Designing an antibody against a proline-rich loop

Prolines have no backbone NH to donate a hydrogen bond, and charged side chains are costly to bury. How can an antibody hold a site containing both? Here the site is a proline-rich loop and adjoining helix in a Retrovirus-related Pol polyprotein from transposon TNT 1-94 of Araneus ventricosus. All structures and binding effects below are computed, not measured.

Target sequence, possibly a single domain: MAESQARIETLSKSNFETWKLQMEAVLIKNDRFKYLSEVAPPPEPKEAYDSWKIEDSRTKADLILCIQPSELKLVKNCLTAKDMWEKLESTYQSKGPARKANLLKSLLQLKMETGSE

Starting antibody Fv: VH: EVQLQESGPSLVKPSQTLSLTCSVTGDLIRFNRWSWIRKFPGNKLEYMGYIDYSGDTFYHPSLKSRISITRDTSKNQYYLQLNSVTTEDTATYYCARSSPQYWGQGTSVTVSS VL: DIVLTQSPATLSVTPGDSVSLSCRASQSLSKYLHWYQQKSHESPRLLIKYANTLESGIPSRFSGSGSGTDFTLSINSVETEDFGMYFCQQYYTSNYTFGGGTKLEIK

Structure prediction before any mutation:
Amino acid sequence: MAESQARIETLSKSNFETWKLQMEAVLIKNDRFKYLSEVAPPPEPKEAYDSWKIEDSRTKADLILCIQPSELKLVKNCLTAKDMWEKLESTYQSKGPARKANLLKSLLQLKMETGSE
Amino acid sequence: EVQLQESGPSLVKPSQTLSLTCSVTGDLIRFNRWSWIRKFPGNKLEYMGYIDYSGDTFYHPSLKSRISITRDTSKNQYYLQLNSVTTEDTATYYCARSSPQYWGQGTSVTVSS
Amino acid sequence: DIVLTQSPATLSVTPGDSVSLSCRASQSLSKYLHWYQQKSHESPRLLIKYANTLESGIPSRFSGSGSGTDFTLSINSVETEDFGMYFCQQYYTSNYTFGGGTKLEIK
Repeated sequence: MAESQARIETLSKSNFETWKLQMEAVLIKNDRFKYLSEVAPPPEPKEAYDSWKIEDSRTKADLILCIQPSELKLVKNCLTAKDMWEKLESTYQSKGPARKANLLKSLLQLKMETGSE
Repeated sequence: EVQLQESGPSLVKPSQTLSLTCSVTGDLIRFNRWSWIRKFPGNKLEYMGYIDYSGDTFYHPSLKSRISITRDTSKNQYYLQLNSVTTEDTATYYCARSSPQYWGQGTSVTVSS
Repeated sequence: DIVLTQSPATLSVTPGDSVSLSCRASQSLSKYLHWYQQKSHESPRLLIKYANTLESGIPSRFSGSGSGTDFTLSINSVETEDFGMYFCQQYYTSNYTFGGGTKLEIK
């Protein structure tokens, strides 16, 4: 079990489409993909908010570690992983690949429904 | 684009159970929070409850004894069940993605004998 | 339950007027208040989230202000398409509640 994990290239201005596919796969593997689209819960009850915040922070960390330092300024003020993801999409995504994102979401739902990991 | 569509009966008799379905396209119900809201005659809105990404539910306290919200992630649908209805349950029922901009068209339900 | 009181109940105006709609909460919400519009025969739509953040696609003549217990939705130069109902909603607790609404109608 000493096999190295595949590392994704950090996000740059030129690789968003490939980076996005690989980043989504990493988050699916880490069971954090849902935090890219999830709205922050209300601050009460505090226990539910705090539990969500931990996982959101871990998702933010996953994203930050995969972004080239020169690009981090775009997301430095984002409060949630969802905000970061939306900012990245609005900044870099061309209009054509929306079908790929929908396919990945469908594959994620099928995997979760079967319970396989 | 996310679309939500309510379906179910438009007329229900008192003491029966109201059952509504929300069909979602363009997003996966496994993500986010999915809500039921109703609007009474007179334009008053009541938040009925939600089901969240983990399958946990929250219900308005006045409805807690009569309401059930469930989901079927394989069909990308979620459901409202409201037991023991009265004429005071006459309203337009909306499904919605949690506090975001995506509401269904609404379905009018009349409770009448 | 957190009670939201909206005033006035009805506001009759001429297109071009500027208006403010009030929402008062029974306890502090910090910034956790949303505003919705519902036109006749349409579904509600989100206008303002977190008291003062304009939702994407909403015209800039709409703005929100306030925090704590007192919140205001402002419409600068009302257009004919703006007539309808306006609701505030608290997002502070998972037991969400709405205000009673303000009807904006043509004079």

H: and L: mark the binder's heavy and light chains, each numbered sequentially; unprefixed residues are the target's. Each step modifies the parent sequence, the best design so far, and is compared with it.

Step 1. H:Phe31 packs against Phe33, and H:Tyr53 against Lys34 and Glu38. L:Tyr91 rests on Pro41 and Pro42 and hydrogen-bonds to the Ala40 backbone. Would H:F31G, H:Y53W and L:Y91S tighten or loosen the grip? Prediction: loosen it greatly. The variant cannot be placed reliably; losing two aromatic rings may be responsible.

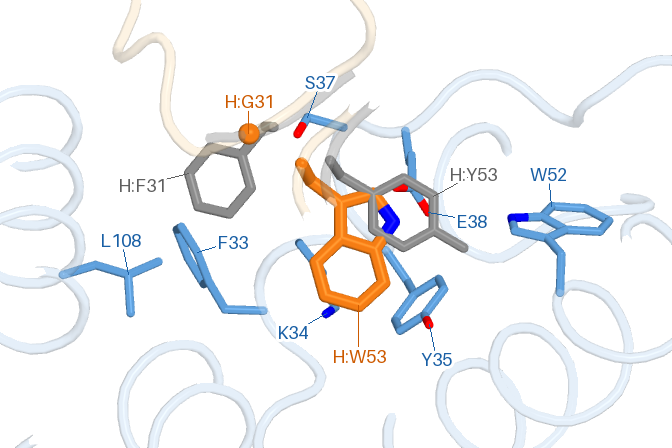
H:Y53W and H:F31G near Phe33, Lys34 and Glu38, overlaid on the parent's pose, with old side chains gray, new ones orange and target residues blue. In every panel, a dashed line is a polar contact in that particular model; the text counts only contacts that most of the models share.

Step 2. L:Tyr92 lies against Pro43 and Glu44, and L:Tyr96 against Pro42. L:Tyr92 and L:Ser94 make main-chain hydrogen bonds with Glu44. Is the L:Y92K, L:S94D, L:Y96W variant a worse binder? Prediction: yes, far worse. Its position is uncertain. Changing these CDR-L3 residues together may disrupt the backbone pairing.

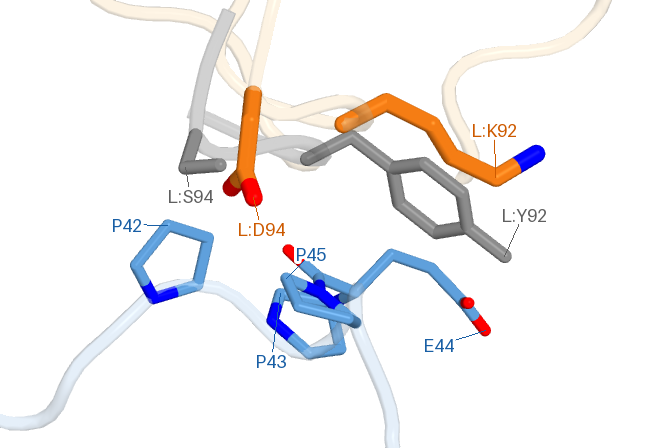
L:Y92K and L:S94D beside Pro43 and Glu44, overlaid on the parent's pose.

Step 3. H:Y53R and L:Y91L replace the tyrosines on Lys34 and Glu38 and on Ala40 through Pro42, while L:T93N alters a contact with Glu44. True or false: binding strengthens. Prediction: false, it weakens. No dependable pose emerges, but leucine cannot reproduce a tyrosine hydroxyl's hydrogen bond, which may contribute.

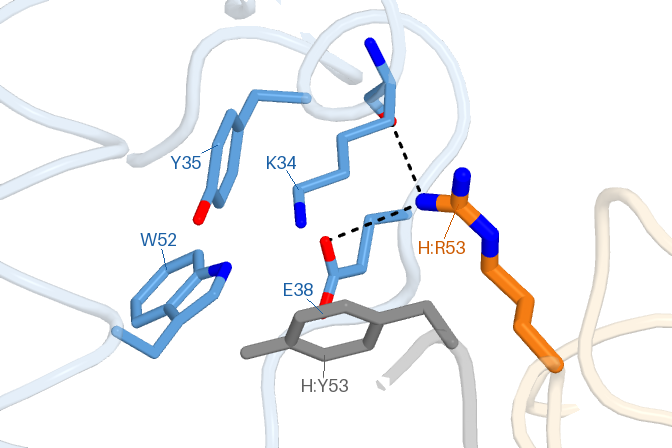
H:Y53R near Lys34 and Glu38.

Step 4. H:F31L, L:Y91S and L:Y92T remove the rings resting on Phe33 and on Pro41 through Glu44. Is this the better binder? Prediction: no, much worse. The docking is unresolved. Aromatic faces stack well on prolines, and these small polar residues probably cannot substitute.

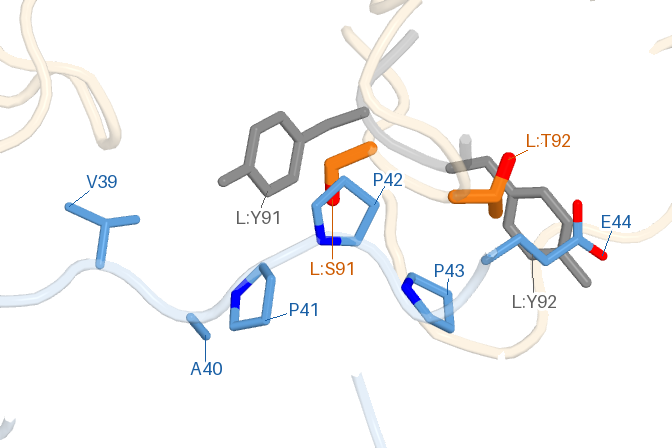
L:Y91S and L:Y92T along Val39 through Glu44.

Step 5. L:Y91P and L:Y96F change both tyrosines touching Pro42, and L:S94D changes a backbone partner of Glu44. Is a colleague right to expect poorer binding? Prediction: yes, far poorer. No clear arrangement is found. Proline removes the ring and hydroxyl at L:91 and might also distort CDR-L3.

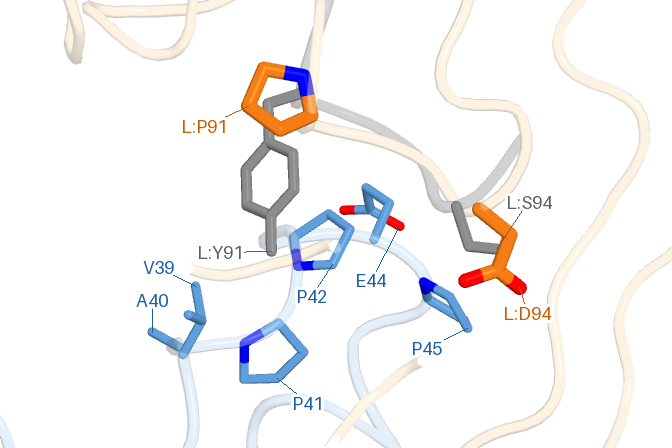
L:Y91P and L:S94D near Ala40 through Glu44, overlaid on the parent's pose.

Step 6. H:Tyr53 contacts Lys34 and Glu38, L:Tyr50 grazes Val39, and L:Tyr92 covers Pro43 and Glu44. What happens to affinity with H:Y53W, L:Y50I and L:Y92H? Prediction: it falls sharply. Tryptophan may be too bulky here, though without a trustworthy pose the cause stays open.

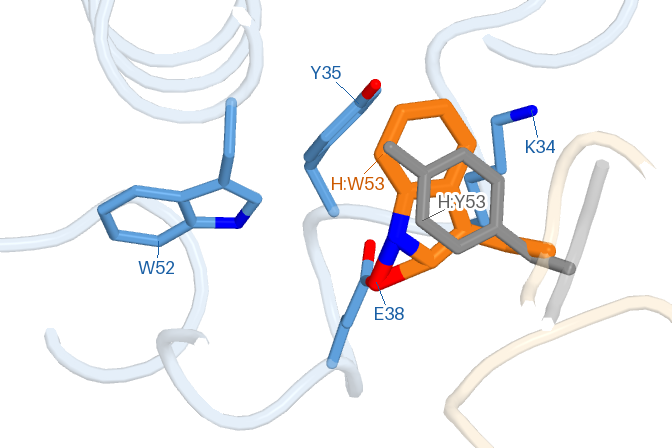
H:Y53W near Lys34 and Glu38.

Step 7. H:Arg30 has no lasting contact, H:Phe31 meets Phe33, and L:Tyr32 meets Pro43. Would H:R30K, H:F31M and L:Y32F tighten or loosen the grip? Prediction: loosen it. H:Lys30 stays free, H:Met31 still meets Phe33, and L:Phe32 still meets Pro43, so the contacts do not explain the decline.

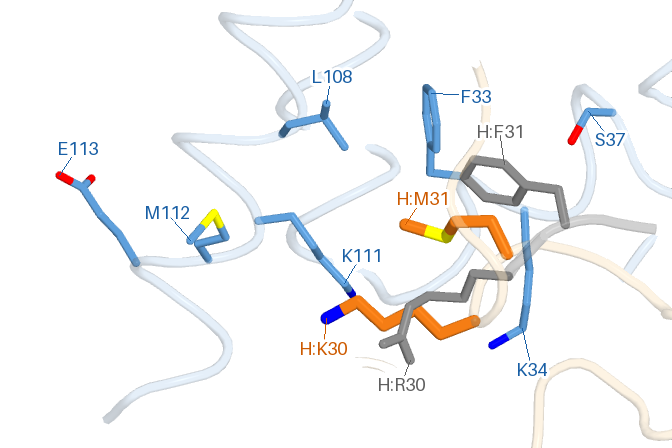
H:F31M and H:R30K near Phe33, Leu108 and Met112.

Step 8. H:Tyr53 leans on Lys34 and Glu38, H:Asp56 has no steady partner, and L:Ser94 pairs with the Glu44 backbone. Is the H:Y53S, H:D56N, L:S94V variant a worse binder? Prediction: no, it is better, and becomes the parent sequence. H:Ser53 hydrogen-bonds to Glu38, while H:Asn56 remains free. L:Val94 keeps the backbone bond and adds packing against Pro42 and Pro45. A compact hydroxyl beside a carboxylate and a nonpolar group beside prolines both plausibly help, but their effects are not separated.

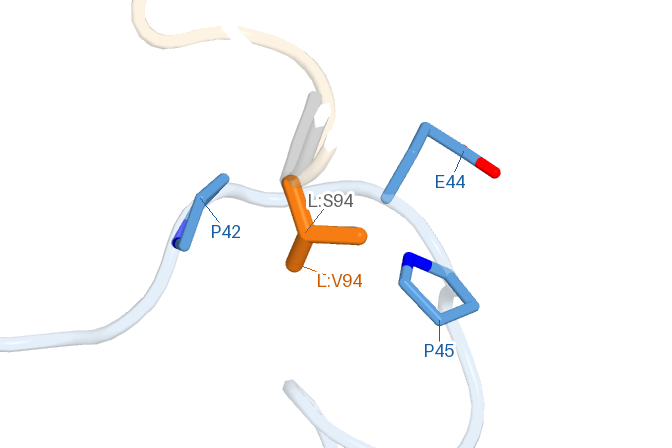
L:S94V beside Pro42, Glu44 and Pro45.

Step 9. In this parent, H:Phe31 touches Phe33, Lys34 and Leu108, H:Ser98 touches Val39, and L:Tyr91 still holds Ala40 through Pro42. True or false: H:F31L, H:S98L and L:Y91K strengthen binding. Prediction: false, it becomes much weaker. The binder finds no convincing position; a charged lysine probably suits the proline surface poorly.

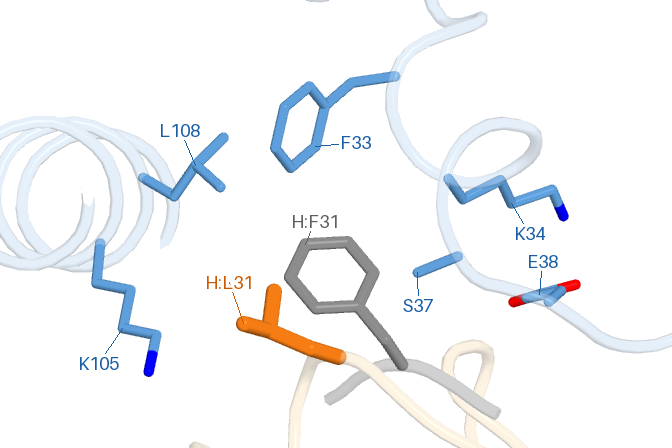
H:F31L near Phe33, Lys34 and Leu108, overlaid on the parent's pose.

Step 10. H:Asn32 makes a backbone hydrogen bond with Glu38, which H:Ser53 also bonds to. L:Val94 contacts Pro42, Glu44 and Pro45. Do H:N32L, H:S53E and L:V94H give a better binder? Prediction: no, a far worse one. The geometry is uncertain, but glutamate at H:53 could repel Glu38.

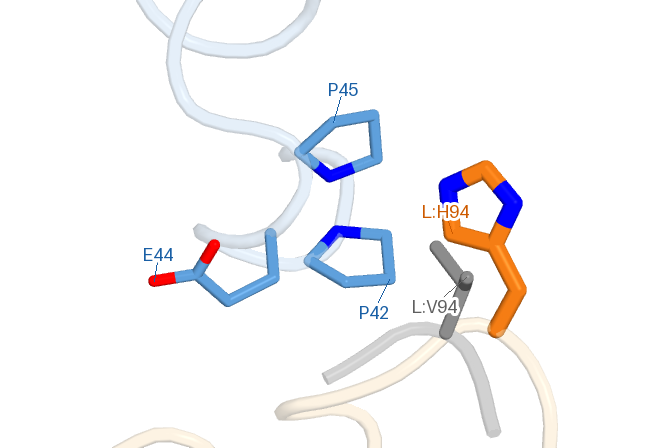
L:V94H beside Pro42, Glu44 and Pro45.

Step 11. H:N32Y and H:S53E replace those same partners of Glu38, and H:S54E replaces a serine that brushes Lys34. Is a colleague right to expect poorer binding? Prediction: yes, by a wide margin. The pose moves. H:Tyr32 only skims Phe33 and Ser37, and H:Glu54 finds no partner. H:Glu53 forms a salt bridge with Lys34 but sits near Glu38. L:Tyr91 gains packing on Ala40, while L:Lys49 approaches Lys82. Like-charge pairs and lost bonds to Glu38 likely outweigh the gains.

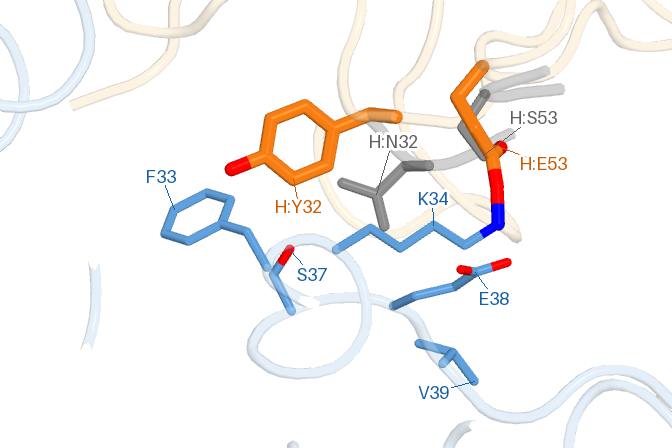
H:N32Y and H:S53E near Phe33, Lys34, Ser37 and Glu38.

Step 12. L:Tyr50 lightly touches Val39 and Ala40, while L:Tyr91 and L:Val94 flank Pro42. What happens to affinity with L:Y50A, L:Y91D and L:V94L? Prediction: it drops steeply, with no settled pose. Aspartate, like every substitute tried at L:91, lacks the aromatic face that probably suits the prolines.

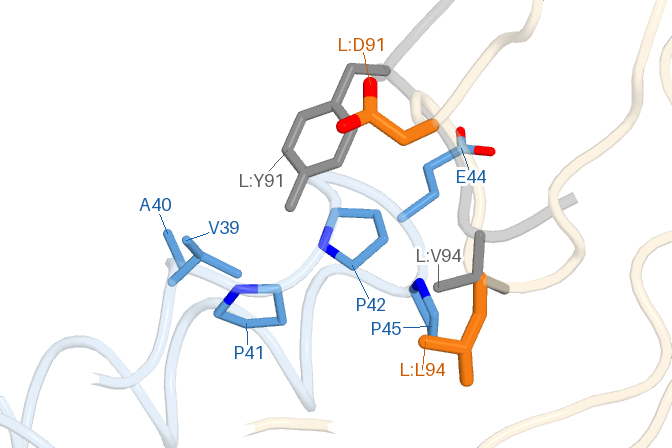
L:V94L and L:Y91D along Ala40 through Pro45.

Step 13. H:Leu28 rests against Lys105, H:Ser54 brushes Lys34, and L:Tyr96 contacts Pro42. Would H:L28V, H:S54I and L:Y96H tighten or loosen the grip? Prediction: loosen it severely. The complex is too poorly defined for contacts to say why.

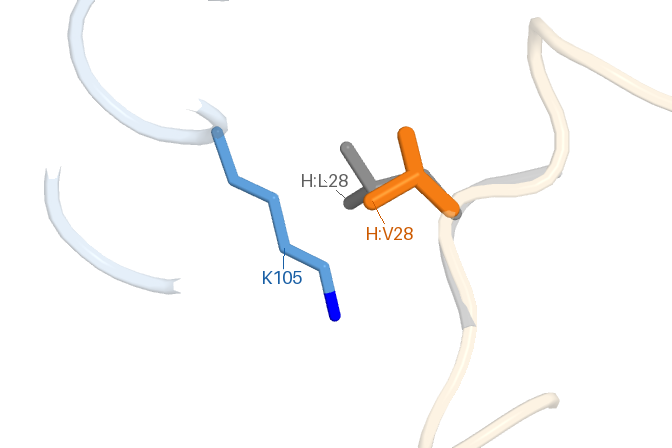
H:L28V beside Lys105, overlaid on the parent's pose.

Step 14. H:Gly26 has no stable contact, H:Arg30 now lies against Met112, and L:Tyr92 holds Pro43 and Glu44. Is the H:G26Y, H:R30L, L:Y92M variant a worse binder? Prediction: yes, it is worse. Neither H:Tyr26 nor H:Leu30 engages the target, though L:Met92 keeps the tyrosine's contacts. H:Phe31 loses Leu108, and L:Val94 loses Pro45 and its backbone bond to Glu44. The interface seems to fray at both ends.

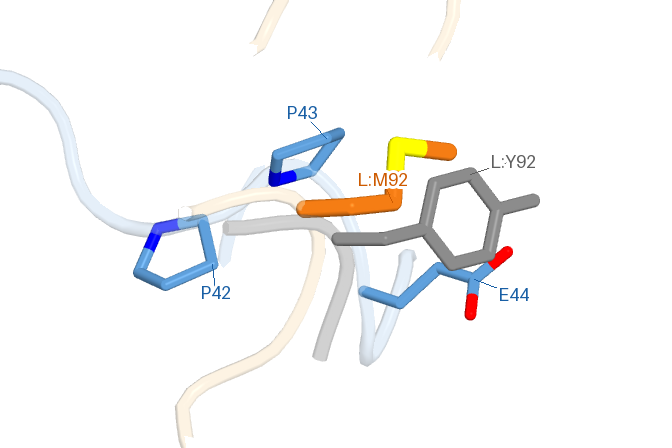
L:Y92M beside Pro42, Pro43 and Glu44.

Step 15. H:Ser99 has no steady partner, L:Val94 contacts Pro42, Glu44 and Pro45, and L:Tyr96 rests on Pro42. True or false: H:S99G, L:V94E and L:Y96L strengthen binding. Prediction: true, binding improves, and all three are kept. H:Gly99 stays free. L:Glu94 gives up Pro42 but retains Pro45 and the Glu44 backbone bond. L:Leu96 only grazes Pro42, while H:Arg33 gains packing against Pro41. The smaller leucine may let the loop settle differently, although no replacement is tested alone.

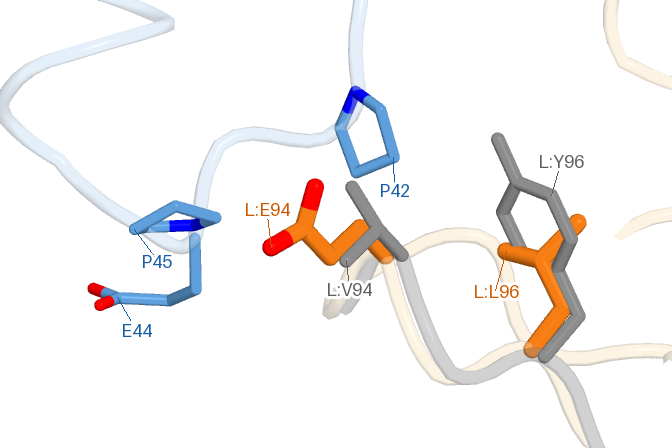
L:V94E and L:Y96L beside Pro42, Glu44 and Pro45.

The best design overall comes from step 15 and carries H:Y53S, H:D56N, H:S99G, L:S94E and L:Y96L. It is predicted to bind far better than the start, with moderate confidence in the modelled interface.

Final sequence: VH: EVQLQESGPSLVKPSQTLSLTCSVTGDLIRFNRWSWIRKFPGNKLEYMGYIDSSGNTFYHPSLKSRISITRDTSKNQYYLQLNSVTTEDTATYYCARSGPQYWGQGTSVTVSS VL: DIVLTQSPATLSVTPGDSVSLSCRASQSLSKYLHWYQQKSHESPRLLIKYANTLESGIPSRFSGSGSGTDFTLSINSVETEDFGMYFCQQYYTENLTFGGGTKLEIK

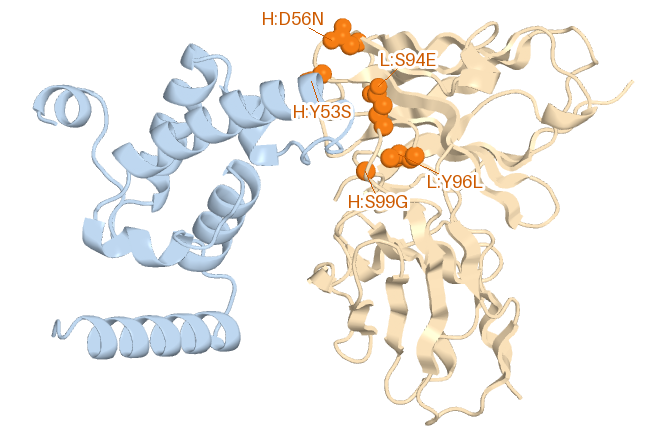
The final complex, with the target pale blue, the binder pale orange and side chains differing from the start as orange spheres.

What does this target want? Replacements always come in groups, so each preference is an inference. The predictions favor aromatic rings along the prolines: L:Tyr91 on Pro41 and Pro42, bonded to the Ala40 backbone, and L:Tyr32 and L:Tyr92 on Pro43. They favor main-chain bonds from L:92 and L:94 to Glu44, with L:Thr93 packed alongside. Both valine and glutamate at L:94 occur in improved designs, as does leucine at L:96.

On the heavy chain, they favor H:Phe31 against Phe33, H:Asn32 bonded to Glu38, H:Arg33 on Pro41 and H:Ser98 on Val39. At H:53 they favor a small, neutral hydroxyl, which in the final design bonds to both Lys34 and Glu38. They argue against bulky or charged replacements there, and against giving up H:Phe31, L:Tyr91 or L:Tyr92.